# Fitting a nanobody to a helical surface of a DUF86 protein

A surface that mixes hydrocarbon with charge poses a chemical problem. A binder must cover the nonpolar side chains while giving nearby polar groups partners to replace the water they lose. Our target, a DUF86 domain-containing protein from Leptospira, offers such a surface, with leucines and isoleucines among acids and amides on a largely helical site.

Target sequence: MDNKVQYLNQIIEIIDTKVTTFKQNKSRMHTTNYTAEKQVLTRTIEDAIKLAEDIKPVPFSLISDLKALIKQL

Starting nanobody: QVQLQESGGGLVQAGGSLRLSCAASGSDVQYYNATWYRQAPGKQREWVATMSVDGDTKYASSVEGRFTLSRDNAKNTVYLQMNSLKPEDTAVYYCNLHRLNREYWGQGTQVTVSS

A model of the two together, with the target as the first chain:
């Protein structure tokens, strides 16, 4: 059992949920709240990318999907 | 590039069994939720079954008790075991991997159940 994989999957679940909520509420946010939430989500996703880069074998397609998600925020 | 390849479809008599495979390349199935859908001619695509990343499974009521999802991470493949097949199970079956606001689809495999 790979504890790094389990931990990454837990973090991605949090990311997936938060991004879904963020996108659903985006049109109704004040600009300040939007910017703050976007920054927090971006940092969280970047941290997940760093964790993924430490897994062997490196999950390149998952990392690509995480990077693409940042661009969608 | 992520690619999904379904296989294992075919013609089978009612009451028979088939095992569908969804082999992934360019992606690791263990990081994605896996879903099977099916679509019969002239009908809307129908959800069949989903395995979440943590291994929990859910099934449409029409297939529960007859169909079983499983995953083999070493082979990077998701399976749908279909038992006690009925003519109404006739459809093209599609594999879907979804997470992080991304979806990947296979091309589909035809399942035909004769009476």
């Amino acid at each position: 059992m790979d504890n790094k994989v389990q931990y990454l999957n837990q973090i991605i679940e949090i990311i997936d949920t938060k991004v879904t909520t963020f996108k659903q509420n985006k049109s109704r946010m004040h600009t300040t709240n939007y910017t703050a939430e976007k920054q927090v989500l971006t940092r969280t996703i970047e941290d997940a990318i760093k964790l993924a880069e430490d897994i062997k074998p490196v999950p390149f397609s998952l990392i690509s999907d995480l990077k693409a998600l940042i661009k969608q925020l | 590039q992520v690619q999904l390849q379904e296989s294992g479809g075919g013609l089978v008599q009612a009451g028979g069994s088939l095992r569908l495979s969804c082999a992934a390349s360019g992606s690791d199935v263990q990081y994605y939720n896996a879903t099977w859908y099916r679509q019969a001619p002239g009908k809307q695509r129908e959800w069949v079954a989903t395995m979440s990343v943590d291994g929990d499974t859910k099934y449409a009521s029409s297939v529960e008790g007859r169909f079983t999802l499983s995953r083999d991470n070493a082979k990077n493949t998701v399976y749908l075991q279909m038992n006690s097949l009925k003519p109404e199970d006739t459809a093209v079956y599609y594999c879907n991997l979804h997470r992080l606001n991304r979806e990947y689809w296979g091309q589909g495999t035809q399942v035909t159940v004769s009476s």

All structures and outcomes here are computed predictions, judged at the binding interface, and none is measured. Numbering runs sequentially along each chain, without an antibody scheme. Each round changes the template, the best nanobody so far, and is compared with it. Changes carry forward only where a new template is named.

## The CDR1 and CDR3 contacts

Round 1 combines Y31E in CDR1 with Y104W in CDR3 and ranks far lower. In the template, Y31 rests against target V5, L8, P59 and L62, while Y104 hydrogen-bonds to target D65. The variant cannot be placed reliably. A charge on that nonpolar patch is plausibly costly, but the lost tyrosine hydroxyl at 104 could also matter.

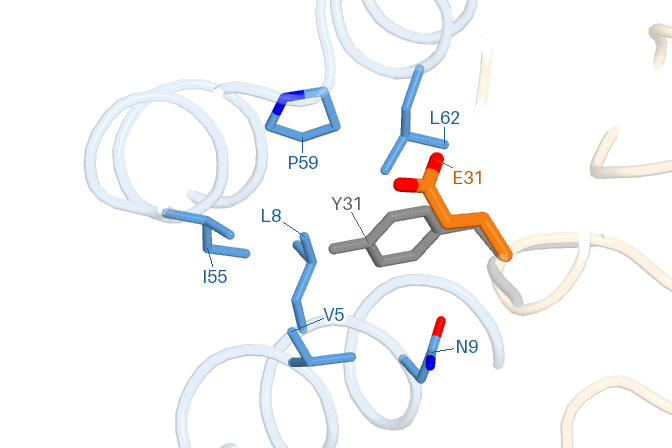
Y31E laid onto the earlier pose near target V5, L8, P59 and L62, with the old side chain gray, the new one orange and target residues blue. Only one of the repeated predictions is pictured each time, with dashes for its possible hydrogen bonds; the text counts only contacts that most of the models share.

Round 2, Y31F with R99Y in CDR3, ranks far worse, again without a dependable pose. The starting R99 hydrogen-bonds to target N9, lies against I12 and forms a salt bridge with E13. Tyrosine cannot supply that charge, though the hydroxyl removed at 31 remains a second suspect.

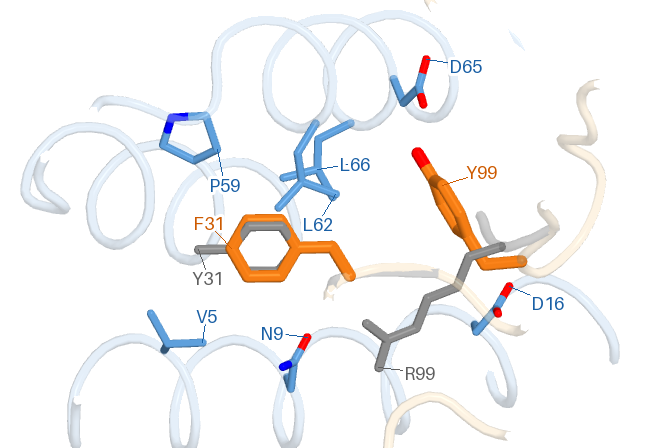
Y31F and R99Y laid onto the earlier pose, near target V5, N9, L62 and D65.

## CDR2 and the surrounding loops

Round 3 makes N33S in CDR1 and D54T in CDR2, ranks higher and becomes the template. Neither old residue holds a steady contact, nor does S33. T54, however, sits against target N9, Q10 and E13 and hydrogen-bonds to E13. Replacing an acid with a hydroxyl beside a glutamate makes chemical sense, although the paired changes share the credit.

The interface also rearranges. The backbones of binder Q30 and V53 gain hydrogen bonds to target N9, while those from G26 to target S61, Y32 to target D65 and R99 to the N9 backbone disappear.

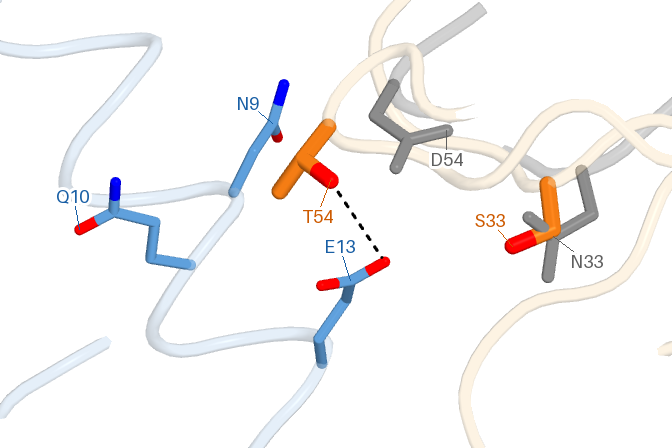
D54T and N33S, with target N9, Q10 and E13.

In round 4, Y32L in CDR1 and L100P in CDR3 rank about level with the template, which stays. Y32 only grazes the target, and L32 has no lasting contact. L100 nestles against target I15, D65, L66 and L69, with a backbone hydrogen bond to D16. Proline, which has no backbone NH, instead touches D16 and V19. New packing by binder Y31 and V53 against target I12 may offset the losses.

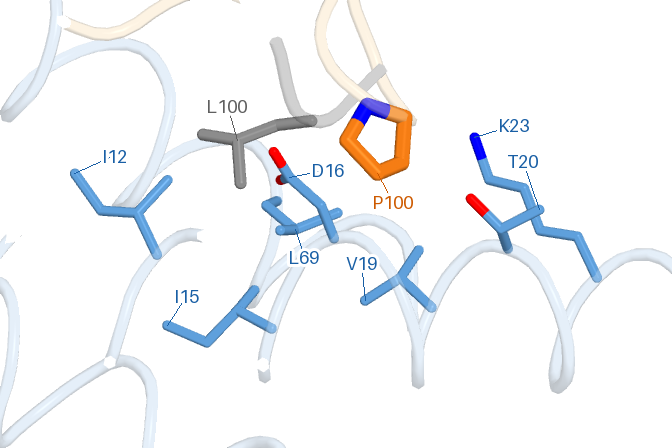
L100P among target I15, D16, V19 and L69.

Round 5 pairs Y31F with T54N and ranks lower. F31 keeps the tyrosine's contacts with target V5, P59 and L62. N54 still hydrogen-bonds to target E13 but no longer packs against it. Threonine's branched shape may fit better, though such similar contacts do not settle which change is responsible.

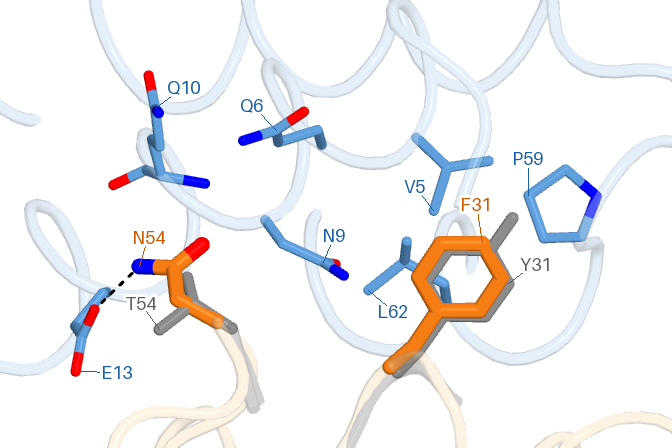
Y31F and T54N, with target V5, N9, E13, P59 and L62.

## The edges of the site

N101L, alone in CDR3, ranks better in round 6 and gives a new template. The asparagine's hydrogen bond to target Q72 gives way to leucine packing against V19, K23 and L69. Lysine has a long hydrocarbon stem, so this patch is more nonpolar than it sounds. Covering it probably outweighs a hydrogen bond that water can replace.

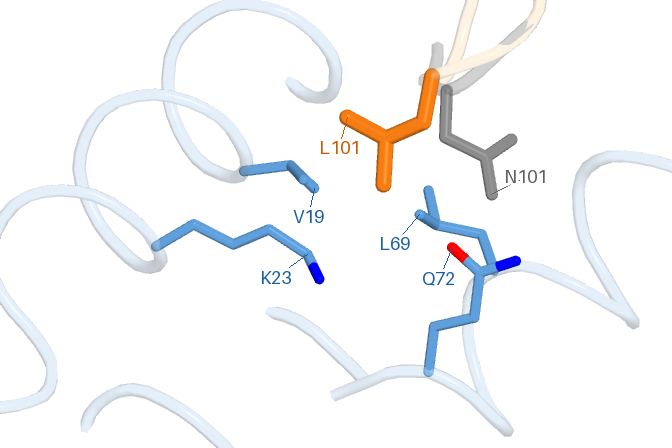
N101L beside target V19, K23, L69 and Q72.

Round 7 brings S27T in CDR1 and D56N in CDR2, ranks higher and is carried forward as the template. S27 hydrogen-bonds to target S61, which T27 merely brushes, and position 56 has no steady contact before or after. The gains lie elsewhere: binder S52 and the T54 backbone now hydrogen-bond to target E13. Removing a negative charge from CDR2 may help it settle against that glutamate, but neither change is tested alone.

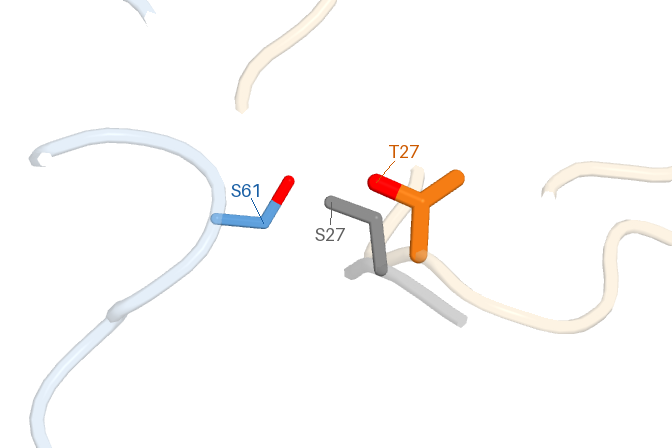
S27T beside target S61.

## The nonpolar patches and their acidic neighbors

With V53H in CDR2 and R99Y, round 8 ranks far lower. In this template R99 hydrogen-bonds to target S61, lies along L62 and forms a salt bridge with D65. Y99 still reaches L62 and hydrogen-bonds to D65, but without the charge. H53 keeps valine's packing on target I12 and E13 and adds a hydrogen bond to D16, yet loses N9. The bonds to E13 gained in round 7 also vanish, so both loops are disturbed.

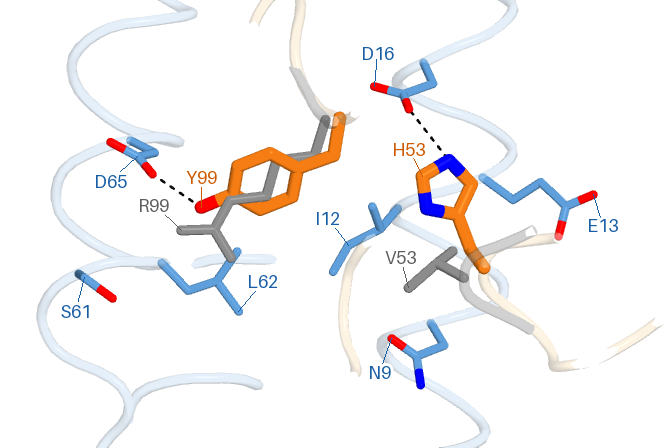
V53H and R99Y, with target N9, E13, D16 and D65.

Y31R and L100Y rank far worse in round 9, and no trustworthy pose emerges. Arginine would bring charge to the target's V5, P59 and L62 patch, while tyrosine might crowd leucine's place beside target I15, L66 and L69. Either could be responsible.

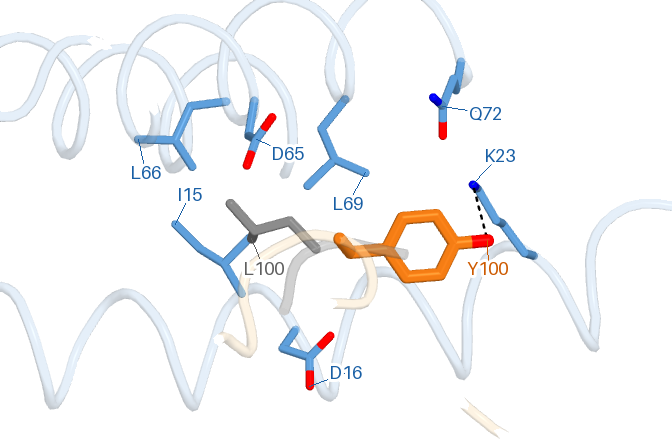
L100Y near target I15, D16, L66 and L69.

Round 10 tests Y31W alone, and it ranks far lower. Tryptophan retains target V5, P59 and L62 and also reaches L8, N9 and I55. Meanwhile, the T54 backbone loses its bond to target E13, and L100 loses touch with target D65. The larger ring may nudge the other loops out of position: broader contact at one residue need not improve the whole interface.

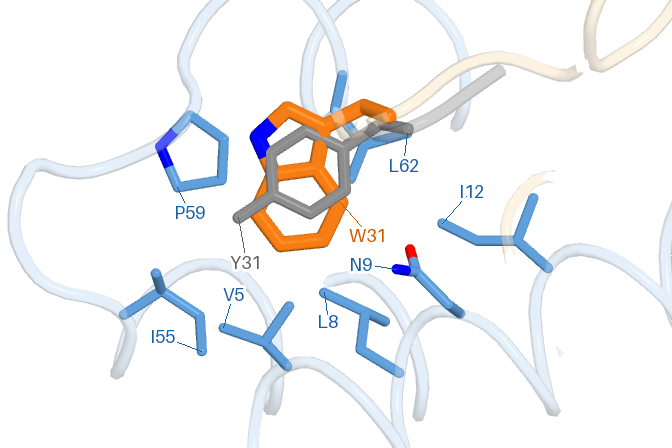
Y31W among target V5, L8, N9, I55, P59 and L62.

Round 11, Y31T with R99Y, ranks far worse. The nanobody adopts a different pose, in which the small T31 holds no steady contact. Y99 makes a backbone hydrogen bond with target D65 and leans on L69. Both the aromatic packing at 31 and the salt bridge at 99 are gone.

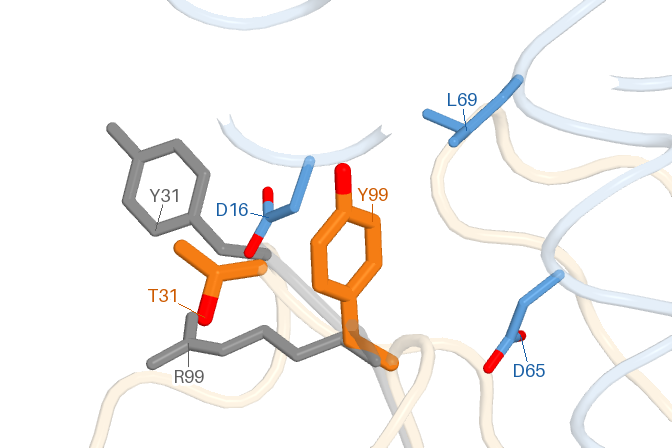
R99Y and Y31T, with the old binder laid onto the new pose near target D16, D65 and L69.

## Around target S61, D65 and E13

R99L by itself ranks far lower in round 12. Leucine only skims target I12, D16 and D65, replacing neither arginine's salt bridge nor its hydrogen bond to S61. Binder V53 also loses its backbone bond to target N9, and extra packing by Y31 does not compensate. Position 99 appears to need reach and polar chemistry that leucine lacks.

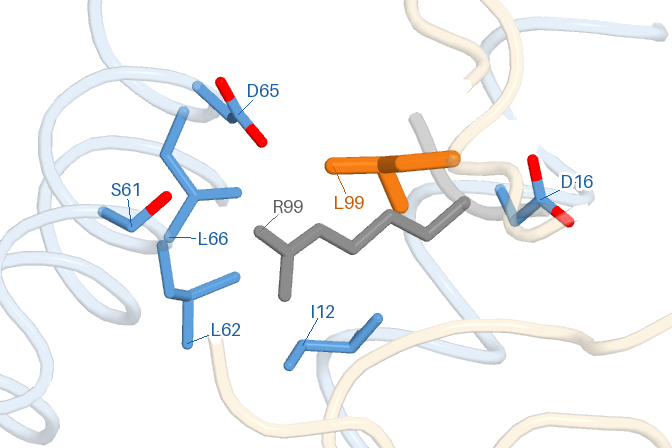
R99L near target I12, D16, S61 and D65.

In round 13, R99K with L101A ranks far worse and yields no reliable placement. Lysine keeps the charge but lacks arginine's broad array of hydrogen-bond donors, and alanine removes most of the side chain that covers target V19, K23 and L69. The pairing leaves open whether lysine alone would serve.

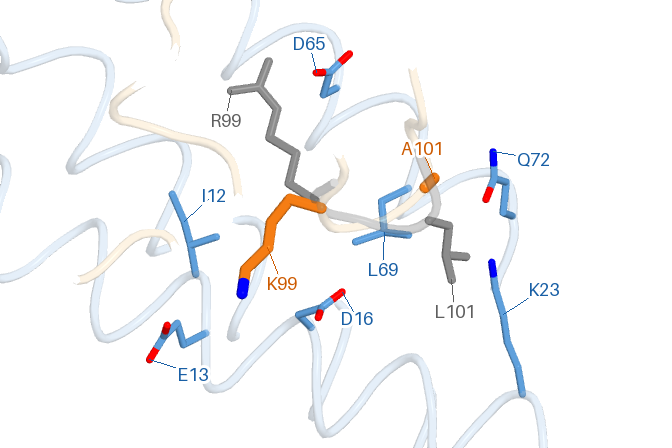
R99K and L101A, with target D16, K23, D65 and L69.

Round 14 introduces Y32R and S52A, which rank far lower, with the pose uncertain. Alanine removes the CDR2 hydroxyl that bonds to target E13. Y32 scarcely meets target D65, so its contacts explain little, and adding a positive charge near that acid evidently guarantees nothing.

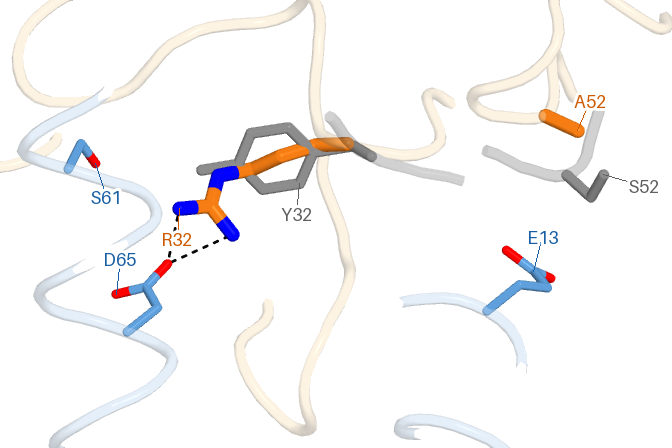
Y32R and S52A, with target E13, S61 and D65.

T27I with R99L ranks far worse in round 15. Position 27 stays in glancing contact with target S61, while L99 again loses the salt bridge. Binder Y32 regains a hydrogen bond to target D65, but this is no adequate substitute. Round 12 shows that R99L is enough for a drop of this kind.

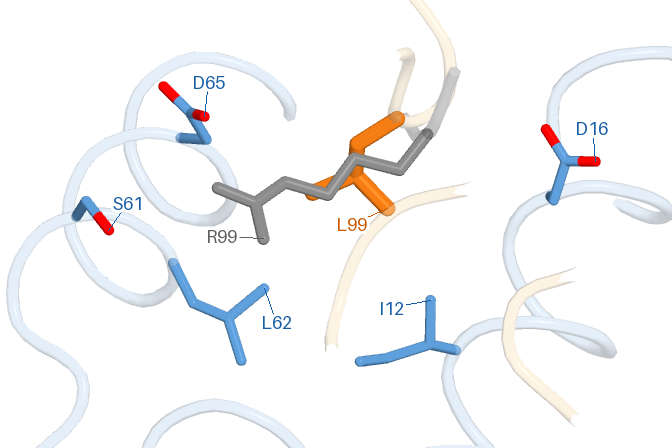
R99L near target I12, S61, L62 and D65.

Round 16 isolates R99Y: it ranks far lower and has no credible pose. Tyrosine can donate a hydrogen bond but cannot balance the charge of target D65. This change alone could therefore account for rounds 8 and 11, so those rounds say little about V53H or Y31T.

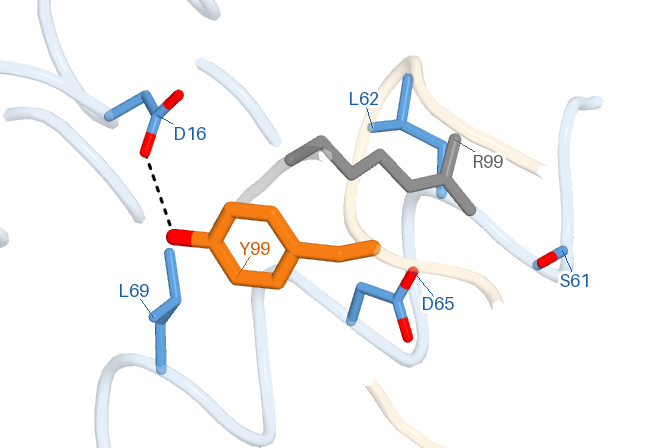
R99Y near target S61, L62 and D65.

S52N and R99W together rank far worse in round 17, leaving the placement unresolved. Tryptophan offers bulk without the charge that pairs with target D65. Asparagine may also fit less well than serine beside target E13, but its effect cannot be separated.

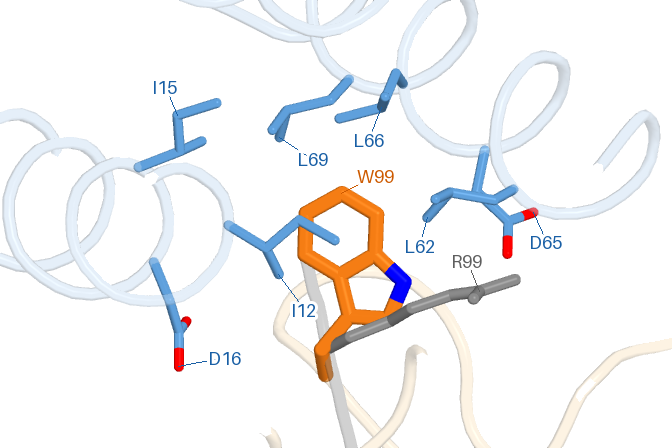
R99W among target I12, D16, L62 and D65.

Round 18 combines T27V with R99D and ranks far lower, with no convincing pose. T27 has only a marginal contact with target S61 to lose. The likelier cause is aspartate, which is short and would face target D65 with a like charge.

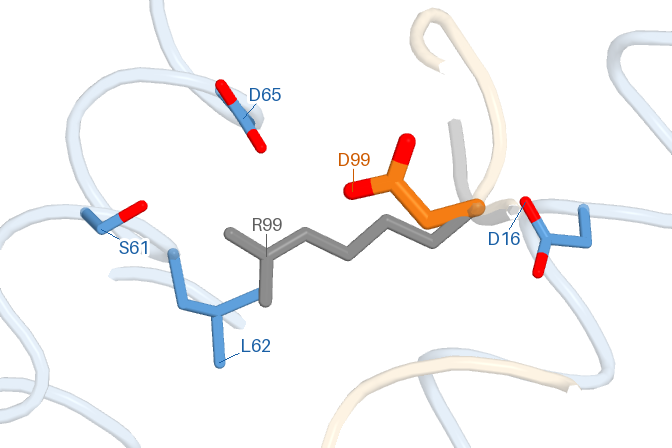
R99D laid onto the earlier pose near target D16, S61, L62 and D65.

## What this target wants

The best design is the round 7 template, carrying S27T, N33S, D54T, D56N and N101L. It ranks far higher than the starting nanobody, and its interface is predicted with confidence.

Final nanobody: QVQLQESGGGLVQAGGSLRLSCAASGTDVQYYSATWYRQAPGKQREWVATMSVTGNTKYASSVEGRFTLSRDNAKNTVYLQMNSLKPEDTAVYYCNLHRLLREYWGQGTQVTVSS

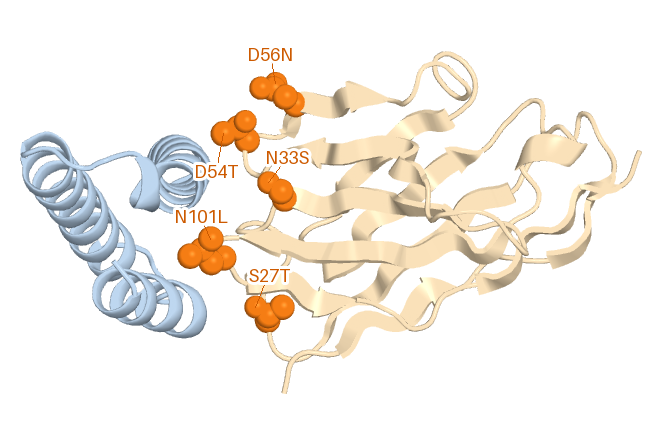
The whole final complex, with the target pale blue, the binder pale orange and side chains that differ from the start as orange spheres.

The predictions favor arginine at binder position 99, spanning target S61, L62 and D65, with binder R102 also forming a salt bridge to D65. Beside it, they favor leucine at 101 over target V19, K23 and L69. L100 covers target I15, L66 and L69, although a proline variant with Y32L ranks about the same.

In CDR1, the models favor tyrosine at 31 against target V5, P59 and L62. In CDR2, the favored design uses small hydroxyl side chains, S52 and T54, to engage target E13, with neutral N56 in the same loop. V53 packs against target I12, and its backbone joins that of Q30 in holding target N9.

The predictions argue most clearly against leucine or tyrosine at 99 and tryptophan at 31. Paired changes also suggest avoiding other replacements of R99, charge at 31 and acids at 54 and 56. Overall, they favor moderately sized hydrophobic side chains on the nonpolar patches, with hydrogen-bond donors and positive charge placed where they can reach the target's acids.